The target is a protein annotated as containing a cyanophage baseplate Pam3 plug gp18 domain, and the sequence shown may be just one domain of it.

Target sequence: MKYINIDKNQIPYEFEIVLENTTFQFELNYNSVGDFFTISLKKDHVKIIDNYKVVYNVELFENLKYLGVPRVIIKPFDTTGNSNNISYENLNEDVFLYVLDS

The site combines the target's N-terminal segment with loops and strands near its C-terminus, offering both acidic and aromatic side chains. The binder is an antibody Fv.

Starting design: VH: QVQLVQSGAEVKKPGASVKVSCKASGYTFTNAWMHWVRQAPGQGLEWMGYINPNSGYTKYAQNFQDRVTMTRDTSISTAYMELSRLRSDDTAVYYCARTFLVEDDPHTIAYWGQGTTVTVSS VL: DIVMSQSPSSLSASVGDRVTITCKSSQSLPEYENGIYQLAWYQQKPGKSPKLLIYWASTRASGVPDRFSGSGSGTDFTLTISSLQPEDFATYYCQQYYKGYTFGQGTKLEIK

Folding the sequences together gives this model.
């Protein structure tokens, strides 16, 4: 199953990804007080979403589809059922940011 | 080619510990997760846990949580499983088993070691 | 925990026969995309380690003969051997990896 590989040790950082033949930029941030990640989304290097909170088992940008976000479903979850949250500790260990076809 | 070569058979007394090694070759050791699975004589397969060799992150089956430790040494591409406070019903063949490469599938167990027989007798 | 129940526990069949082994999970496994389920099938010959046959319920692993196929959805999964060969004598295990890692009890296939 396909997922977005995040290097949590390099956050904050930006990377480029092609989704459905469209190029996006993801800017990753981490809030150490609340233990959560955020993603700012750019299309053609123009920021269209600022610091969207990454929430366990919630599709990214699901309430913002009108802004030209990726058409694929991007959702962080643990396919092994061992987790019920996303945290610095479990990201890319048990919880992965999966890319699912819509 | 991918190979997982495990340490040799062990005979232990109840209450002792055993540490089984699994030397990996044919791939970048940190790019796939390592599972441990055991099989008692005449029985099915029982999952014990896994380690992410890149980070050292571990997850253990509930039944083993207080007795098992999984570690690795990335400099020699070797994973380890240590089971403490051994009982006679821990007599089994212990397998290391590697997933596909994490970029392809971090969860499907794809390659197995030859197994290590651990006998616990009083 | 998800319990995996295999049927039958054992069977005897002749070379050339079509064999079907079923695996039932105690909870429904979700479909992720294009028929992907976190379910695998392994073959284990006596005295040997397990070998991956099928993963994602229906994807054949590299080097596995075309006579092996997997299918199913939800709670019900099958492994089919379309034309049994002498080297197929083994015990077969299903495994779910959706919630934890659980193996079925195994199905022993004997060639008659």
């Amino acid at each position: 199953m396909k997922y977005i590989n995040i290097d949590k040790n390099q956050i904050p950082y930006e990377f480029e990804i092609v989704l459905e033949n469209t190029t996006f930029q993801f800017e990753l941030n981490y809030n150490s007080v609340g233990d959560f990640f955020t993603i700012s989304l750019k299309k053609d290097h123009v920021k269209i979403i600022d610091n969207y909170k990454v929430v366990y088992n919630v599709e990214l940008f699901e309430n913002l589809k009108y802004l030209g976000v990726p058409r694929v479903i991007i959702k962080p979850f643990d396919t092994t059922g061992n987790s019920n949250n996303i945290s610095y500790e479990n990201l890319n260990e048990d919880v992965f940011l999966y890319v699912l076809d819509s | 080619q991918v190979q997982l070569v495990q340490s040799g058979a062990e005979v232990k007394k109840p209450g002792a510990s055993v540490k089984v090694s699994c030397k990996a070759s044919g791939y970048t050791f940190t790019n796939a997760w390592m599972h441990w699975v055991r099989q008692a004589p005449g029985q099915g397969l029982e999952w014990m846990g896994y380690i992410n060799p890149n980070s050292g992150y571990t997850k253990y089956a509930q039944n083993f949580q207080d007795r098992v430790t999984m570690t690795r040494d990335t400099s020699i591409s070797t994973a380890y499983m240590e089971l403490s406070r051994l009982r006679s019903d821990d007599t089994a063949v212990y397998y290391c088993a590697r997933t596909f490469l994490v970029e392809d599938d971090p969860h499907t167990i794809a390659y197995w070691g030859q197994g290590t027989t651990v006998t616990v007798s009083s | 925990d998800i319990v995996m129940s295999q049927s039958p526990s054992s069977l005897s069949a002749s070379v050339g026969d079509r064999v079907t082994i079923t695996c039932k999970s105690s909870q429904s496994l979700p479909e992720y995309e294009n028929g992907i389920y976190q379910l695998a099938w392994y073959q284990q010959k006596p005295g040997k380690s397990p070998k991956l046959l099928i993963y994602w319920a229906s994807t054949r692993a590299s080097g596995v003969p075309d006579r092996f196929s997997g299918s199913g959805s939800g709670t019900d999964f099958t492994l089919t051997i379309s034309s049994l060969q002498p080297e197929d004598f083994a015990t077969y295990y299903c495994q779910q990896y959706y919630k934890g890692y659980t193996f079925g009890q195994g199905t022993k296939l004997e060639i008659k």

Binder residues carry H: for the heavy chain or L: for the light, numbered sequentially along each chain, while target residues have no prefix. All structures and binding outcomes here are computed, not measured. Each mutant is made from, and compared with, the best design so far, called the incumbent.

What happens with proline in place of H:Tyr50, phenylalanine in place of H:Ser55 and leucine in place of L:Tyr101? In CDR-H2, H:Tyr50 hydrogen-bonds to Asp94 and H:Ser55 to Glu93, while L:Tyr101 in CDR-L3 rests against Thr80.

Prediction: The mutant is disfavored by the calculation. It cannot be placed reliably on the target. Losing hydroxyls that serve the acidic loop is a plausible cause, though no swap is isolated.

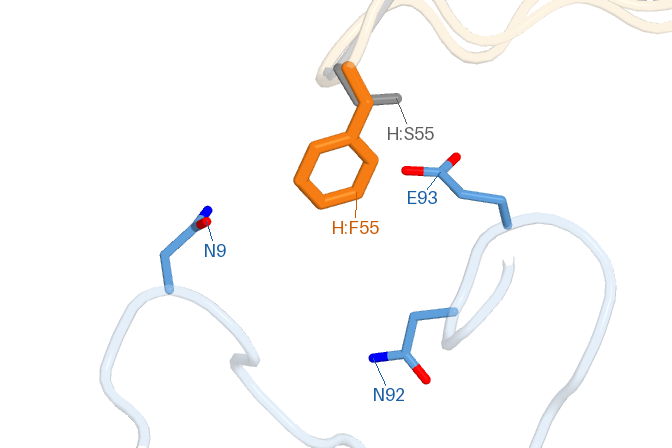
Phenylalanine (orange) in place of H:Ser55 (gray), overlaid on the earlier pose, with target residues Asn9, Asn92 and Glu93 in blue. The close-ups each come from a single predicted structure, whose polar contacts are dashed; only those that persist from model to model count as bonds in the text.

How does the light chain take valine in place of L:Tyr32, asparagine in place of L:Glu33 and histidine in place of L:Tyr98? In CDR-L1, L:Tyr32 lies against Met1, Phe77 and Thr79, and L:Glu33 hydrogen-bonds to the Asp101 backbone despite their like charges. L:Tyr98 makes backbone bonds with Thr80 and Gly81.

Prediction: These swaps are expected to hurt. No dependable complex emerges, perhaps because valine is too short to cover the tyrosine's patch.

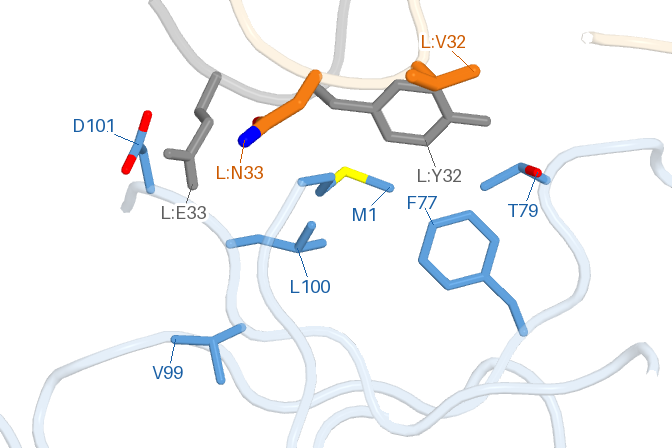
Valine in place of L:Tyr32 and asparagine in place of L:Glu33, with Met1, Phe77, Thr79 and Asp101.

What about glycine in place of H:Val102, a CDR-H3 residue whose backbone hydrogen-bonds to Tyr3?

Prediction: The swap is favored by the calculation, and this mutant becomes the incumbent. The bond persists, H:Glu103 and H:Asp105 gain bonds to the Tyr3 and Met1 backbones, and CDR-L3 gives up some backbone bonding. Glycine's flexibility may let this version of the loop settle along the N-terminal segment.

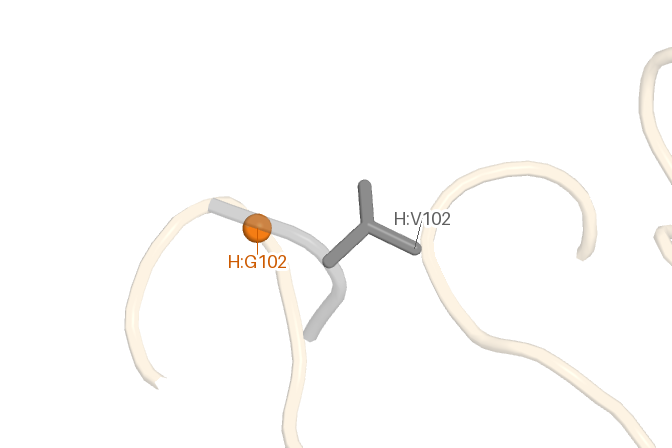
Glycine in place of H:Val102, with the old binder overlaid on the new pose.

What follows from leucine in place of H:Trp33, arginine in place of H:Lys59 and phenylalanine in place of H:Asp105? The CDR-H1 tryptophan covers Asn92, Glu93 and Phe96, the lysine forms a salt bridge with Asp94, and the aspartate bonds to the Met1 backbone.

Prediction: This is a far poorer predicted binder. Its placement is uncertain, so blaming the lost ring or the new bulk in CDR-H3 would be a guess.

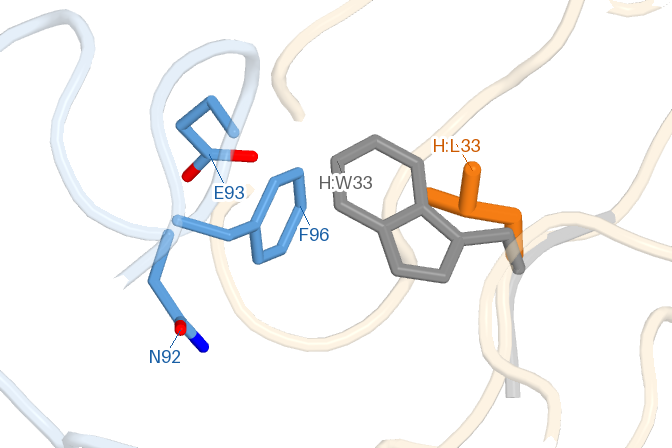
Leucine in place of H:Trp33, overlaid on the earlier pose, with Asn92, Glu93 and Phe96.

Does phenylalanine in place of L:Tyr101 matter? In the incumbent, this tyrosine just grazes Thr80.

Prediction: The swap is predicted to be harmless but brings no gain, so it is not kept. Phenylalanine has no lasting target contact, and the hydroxyl appears dispensable.

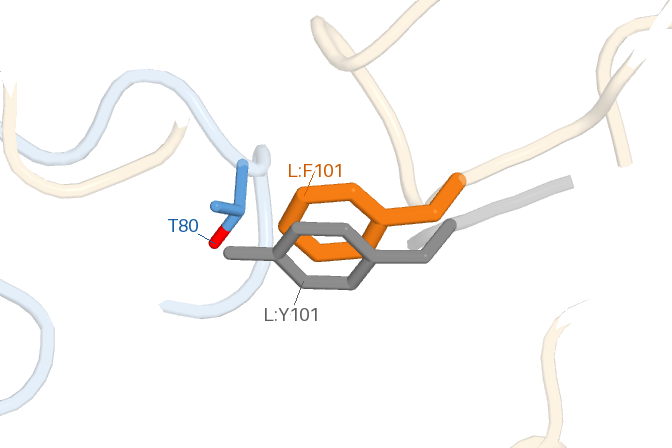
Phenylalanine in place of L:Tyr101, with Thr80.

How do serine in place of H:Asp105, phenylalanine in place of H:His107 and phenylalanine in place of L:Tyr32 fare? The aspartate bonds to Met1, and the tyrosine covers Met1, Phe77 and Thr79. The CDR-H3 histidine hydrogen-bonds to Thr79 and Tyr98 while touching Thr80 and Phe96.

Prediction: Together they are strongly disfavored by the calculation. No trustworthy arrangement results. Each swap removes or shortens a polar group, so lost hydrogen bonding may be responsible.

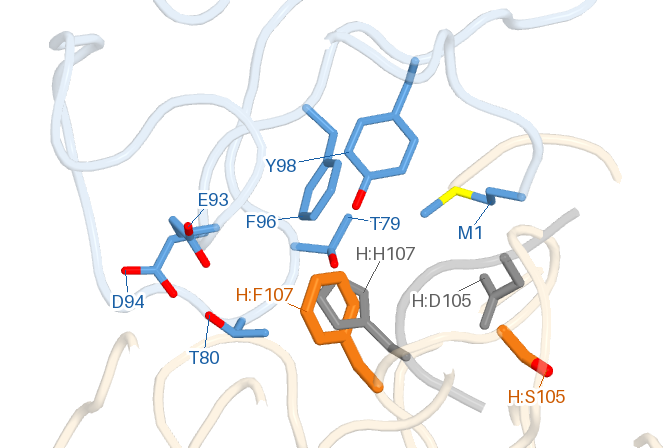
Phenylalanine in place of H:His107 and serine in place of H:Asp105, with Met1, Thr79, Thr80, Phe96 and Tyr98.

What does tryptophan in place of L:Tyr32 do at the patch formed by Met1, Phe77 and Thr79?

Prediction: Predicted binding is about the same, and tyrosine stays. Tryptophan covers the same residues, while hydrogen bonds to Asp94 and Asp101 disappear elsewhere. The patch seems to accept a larger ring without rewarding it.

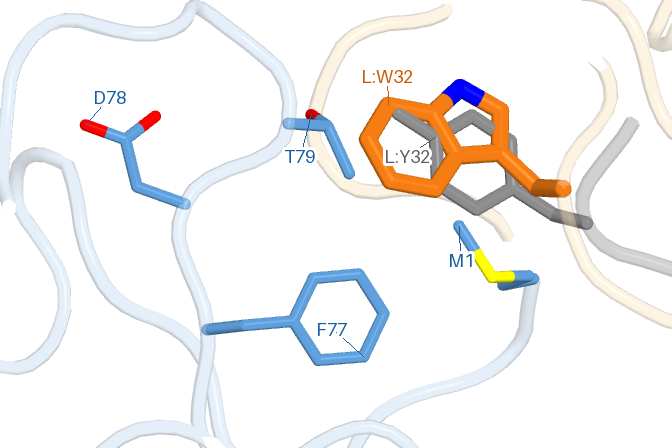
Tryptophan in place of L:Tyr32, with Met1, Phe77 and Thr79.

And arginine in place of H:Tyr57? This CDR-H2 tyrosine leans on Glu93 and Asp94, hydrogen-bonding to the latter.

Prediction: The swap is expected to help and is carried forward. Arginine forms salt bridges with both acids, although H:Tyr50 and H:Lys59 lose their links to Asp94. Its broad, positive guanidinium group probably suits neighboring carboxylates better than a neutral ring does.

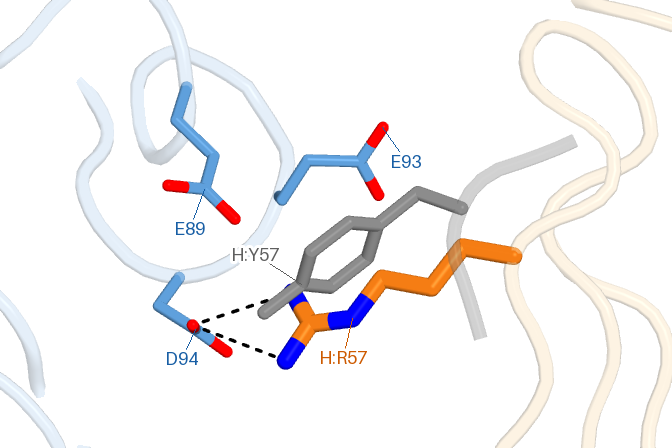
Arginine in place of H:Tyr57, with Glu89, Glu93 and Asp94.

How does arginine in place of H:Trp33 compare, where the ring now sits against Glu93 and Phe96?

Prediction: The calculation shows no real preference, and the incumbent stands. Arginine hydrogen-bonds to the Glu93 backbone without forming a salt bridge, and nearby heavy-chain asparagines gain bonds. These may offset the lost aromatic packing.

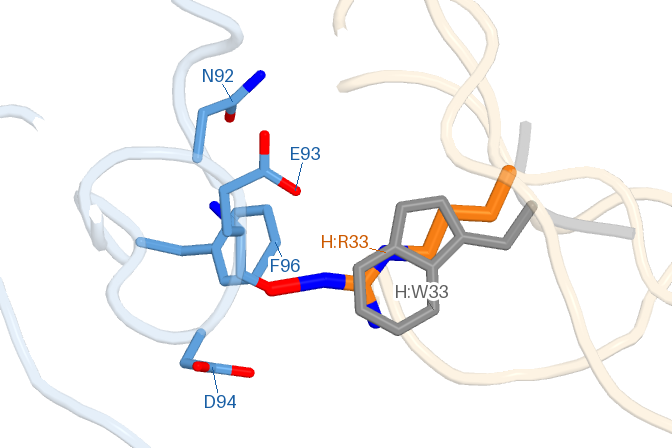
Arginine in place of H:Trp33, with Asn92, Glu93, Asp94 and Phe96.

What comes of threonine in place of H:Asn31, aspartate in place of H:Arg57 and glutamate in place of L:Tyr32? The asparagine brushes Tyr3 and Asn5, and the arginine pairs with Glu93 and Asp94. The tyrosine covers its patch and bonds to the Thr79 backbone.

Prediction: The combination is predicted to be very harmful. There is no reliable structure to inspect, but aspartate would likely repel the acidic loop, and glutamate would bring charge to a largely nonpolar patch.

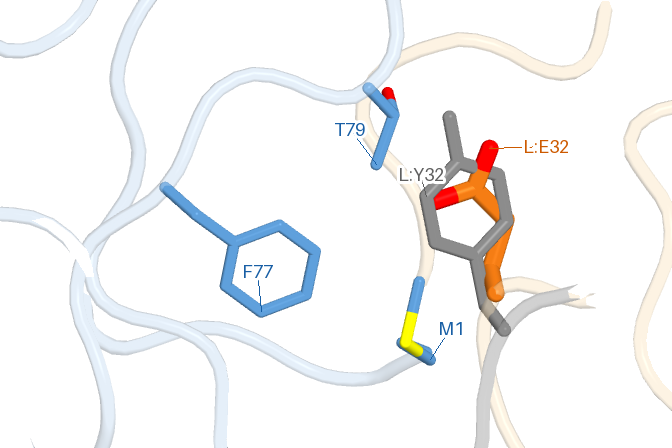
Glutamate in place of L:Tyr32, overlaid on the earlier pose, with Met1, Phe77 and Thr79.

What if there is serine in place of H:Asn52, glycine in place of H:Lys59 and proline in place of H:Gly102? The asparagine hydrogen-bonds to Glu93, the lysine now only skims Asn82, and the H:Gly102 backbone bonds to Tyr3.

Prediction: The mutant is expected neither to help nor to hurt, and is set aside. Serine keeps the Glu93 bond, and proline meets Tyr3 and Asn5, but H:Glu103 loses its bond to Tyr3 and H:His107 its bond to Thr79. Gains and losses may cancel.

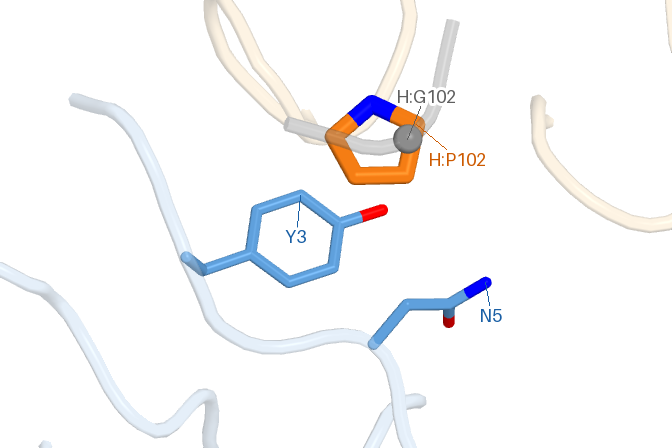
Proline in place of H:Gly102, with Tyr3 and Asn5.

What is the effect of tyrosine in place of L:Asn34, a CDR-L1 residue in marginal contact with Asp101?

Prediction: Computed binding hardly changes, so asparagine remains. The new ring finds no consistent partner, suggesting that this position lies at the rim of the interface.

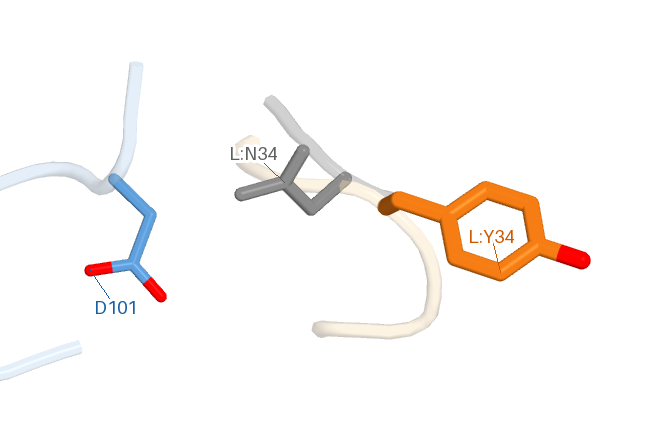
Tyrosine in place of L:Asn34, with Asp101.

Where do tyrosine in place of H:Trp33, serine in place of H:Asp105 and phenylalanine in place of H:His107 lead? The tryptophan contacts Glu93 and Phe96, the aspartate now only grazes Met1 and Tyr3, and the histidine bonds to Thr79 and touches Thr80.

Prediction: The result is a much poorer predicted binder. H:Tyr33 bonds to the Asn92 and Glu93 backbones, and serine stays peripheral. H:Phe107 lies against Thr80 and Phe96 but lacks the Thr79 bond. Both mutants lacking this histidine fare badly, which casts suspicion on its loss without proving the case.

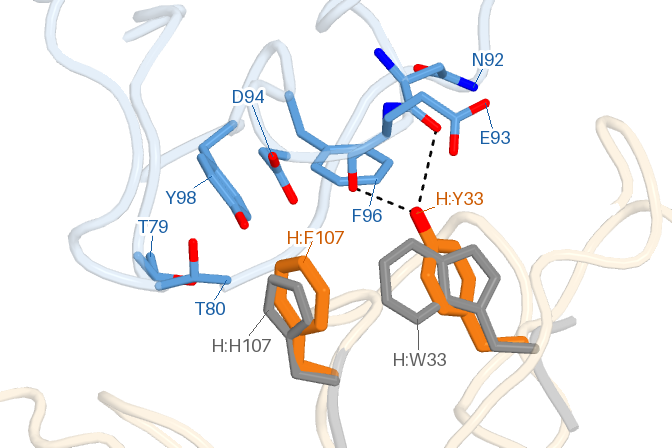
Phenylalanine in place of H:His107 and tyrosine in place of H:Trp33, with Thr79, Thr80, Asn92, Glu93 and Phe96.

What about phenylalanine in place of H:Trp33, glutamate in place of H:Asp104 and serine in place of H:Asp105? The tryptophan meets Glu93 and Phe96, while both aspartates lightly touch the N-terminal segment.

Prediction: This set is predicted to be helpful, and all three swaps enter the incumbent. Their own contacts are essentially unchanged, while H:Asn52 gains a bond to the Asn92 backbone and H:Glu103 loses its bond to Tyr3. The contacts do not explain the gain, but H:Ser105 is evidently tolerable in this company.

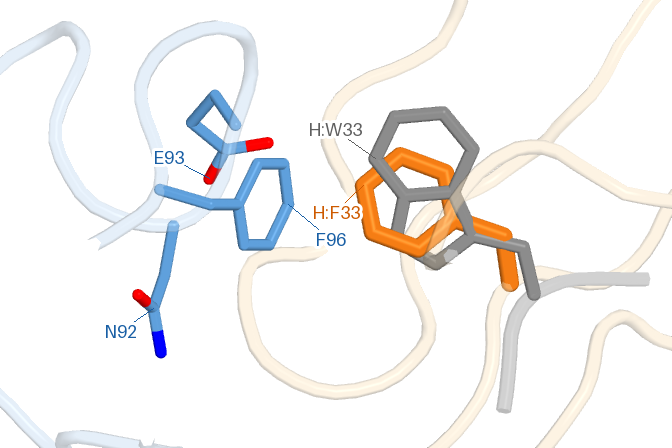
Phenylalanine in place of H:Trp33, with Asn92, Glu93 and Phe96.

How does arginine in place of H:Phe33 fare, given that this ring also rests on Glu93 and Phe96?

Prediction: The calculation disfavors it, and phenylalanine stays. Arginine touches Glu93 and bonds to its backbone but leaves Phe96. Since arginine roughly matches tryptophan in the earlier background, phenylalanine may fit better than either, or the altered CDR-H3 may change what this position needs.

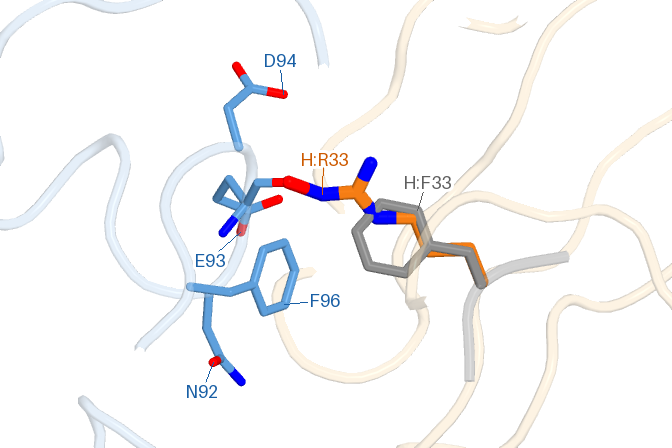
Arginine in place of H:Phe33, with Asn92, Glu93, Asp94 and Phe96.

What happens with valine in place of H:Gly102, tyrosine in place of H:Glu103 and aspartate in place of L:Gln38? The glycine now only brushes Tyr3, the glutamate skims Lys2 and Tyr3, and the CDR-L1 glutamine sits against Thr79.

Prediction: This mutant is a better predicted binder and takes over as incumbent. Valine meets Asn5, tyrosine pairs backbone to backbone with Tyr3, and aspartate scarcely reaches Thr79. Salt bridges form from H:Glu104 to Lys2 and from H:Lys59 to Asp94, and L:Trp56 bonds to the Met1 backbone. A closer fit to the N-terminal segment is a plausible reason, though no single swap can be credited. Valine's return suggests that glycine's earlier advantage may depend on its neighbors.

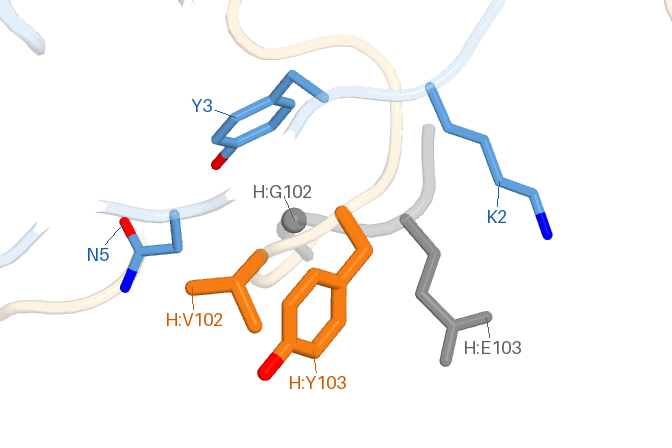
Tyrosine in place of H:Glu103 and valine in place of H:Gly102, with Lys2, Tyr3 and Asn5.

How does the interface respond to leucine in place of H:Tyr103, tryptophan in place of H:Pro106 and tyrosine in place of L:Asp38? H:Tyr103 bonds to Tyr3 through its backbone, the proline nestles among Tyr3, Phe96 and Tyr98, and the aspartate grazes Thr79.

Prediction: These swaps are expected to hurt badly. The binding geometry is unresolved, but tryptophan may be too large for the proline's aromatic niche.

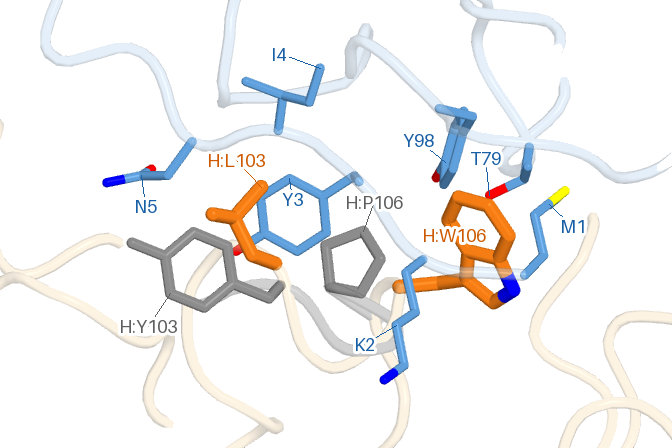
Tryptophan in place of H:Pro106 and leucine in place of H:Tyr103, overlaid on the earlier pose, with Met1, Lys2, Tyr3 and Tyr98.

What results from leucine in place of H:Val102, tyrosine in place of H:Pro106 and isoleucine in place of L:Tyr32? The valine touches Asn5, and the proline meets Tyr3, Phe96 and Tyr98. L:Tyr32 covers Met1, Phe77 and Thr79, bonding to the Thr79 backbone.

Prediction: The mutant is heavily disfavored by the calculation. It has no well-defined position on the target. Crowding at the proline site and losing the light-chain ring could each contribute.

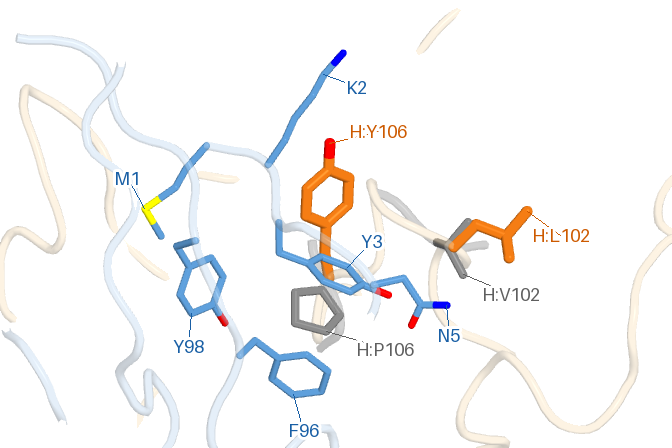
Tyrosine in place of H:Pro106 and leucine in place of H:Val102, overlaid on the earlier pose, with Tyr3, Asn5, Phe96 and Tyr98.

The best design in the series is a far better predicted binder than the start, with a confidently modelled interface. It differs by carrying H:Phe33, H:Arg57, H:Tyr103, H:Glu104, H:Ser105 and L:Asp38.

Final design: VH: QVQLVQSGAEVKKPGASVKVSCKASGYTFTNAFMHWVRQAPGQGLEWMGYINPNSGRTKYAQNFQDRVTMTRDTSISTAYMELSRLRSDDTAVYYCARTFLVYESPHTIAYWGQGTTVTVSS VL: DIVMSQSPSSLSASVGDRVTITCKSSQSLPEYENGIYDLAWYQQKPGKSPKLLIYWASTRASGVPDRFSGSGSGTDFTLTISSLQPEDFATYYCQQYYKGYTFGQGTKLEIK

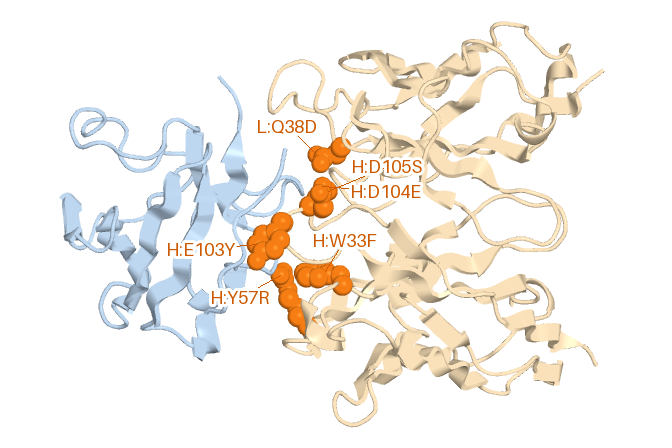
The whole final complex, with the target pale blue, the binder pale orange and side chains that differ from the start as orange spheres.

What, then, does this target want? The predictions most clearly favor positive charge facing Glu93 and Asp94, supplied by H:Arg57 with H:Lys59 and the polar H:Asn52 and H:Ser55 alongside. Next to them, the best designs carry the compact ring of H:Phe33. Along the N-terminal segment, the favored CDR-H3 bonds backbone to backbone with Tyr3 and offers H:Glu104 to Lys2. The predictions also favor keeping the small H:Pro106 among the target's aromatics, the polar H:His107 beside Thr80, and tyrosine or tryptophan at L:32 over Met1, Phe77 and Thr79.

They argue against arginine in place of H:Phe33, acids at H:57 or L:32, aliphatic side chains at L:32, large rings at H:106 and phenylalanine at H:107. Only the first of these warnings rests on an isolated swap, and the others are inferred from combinations.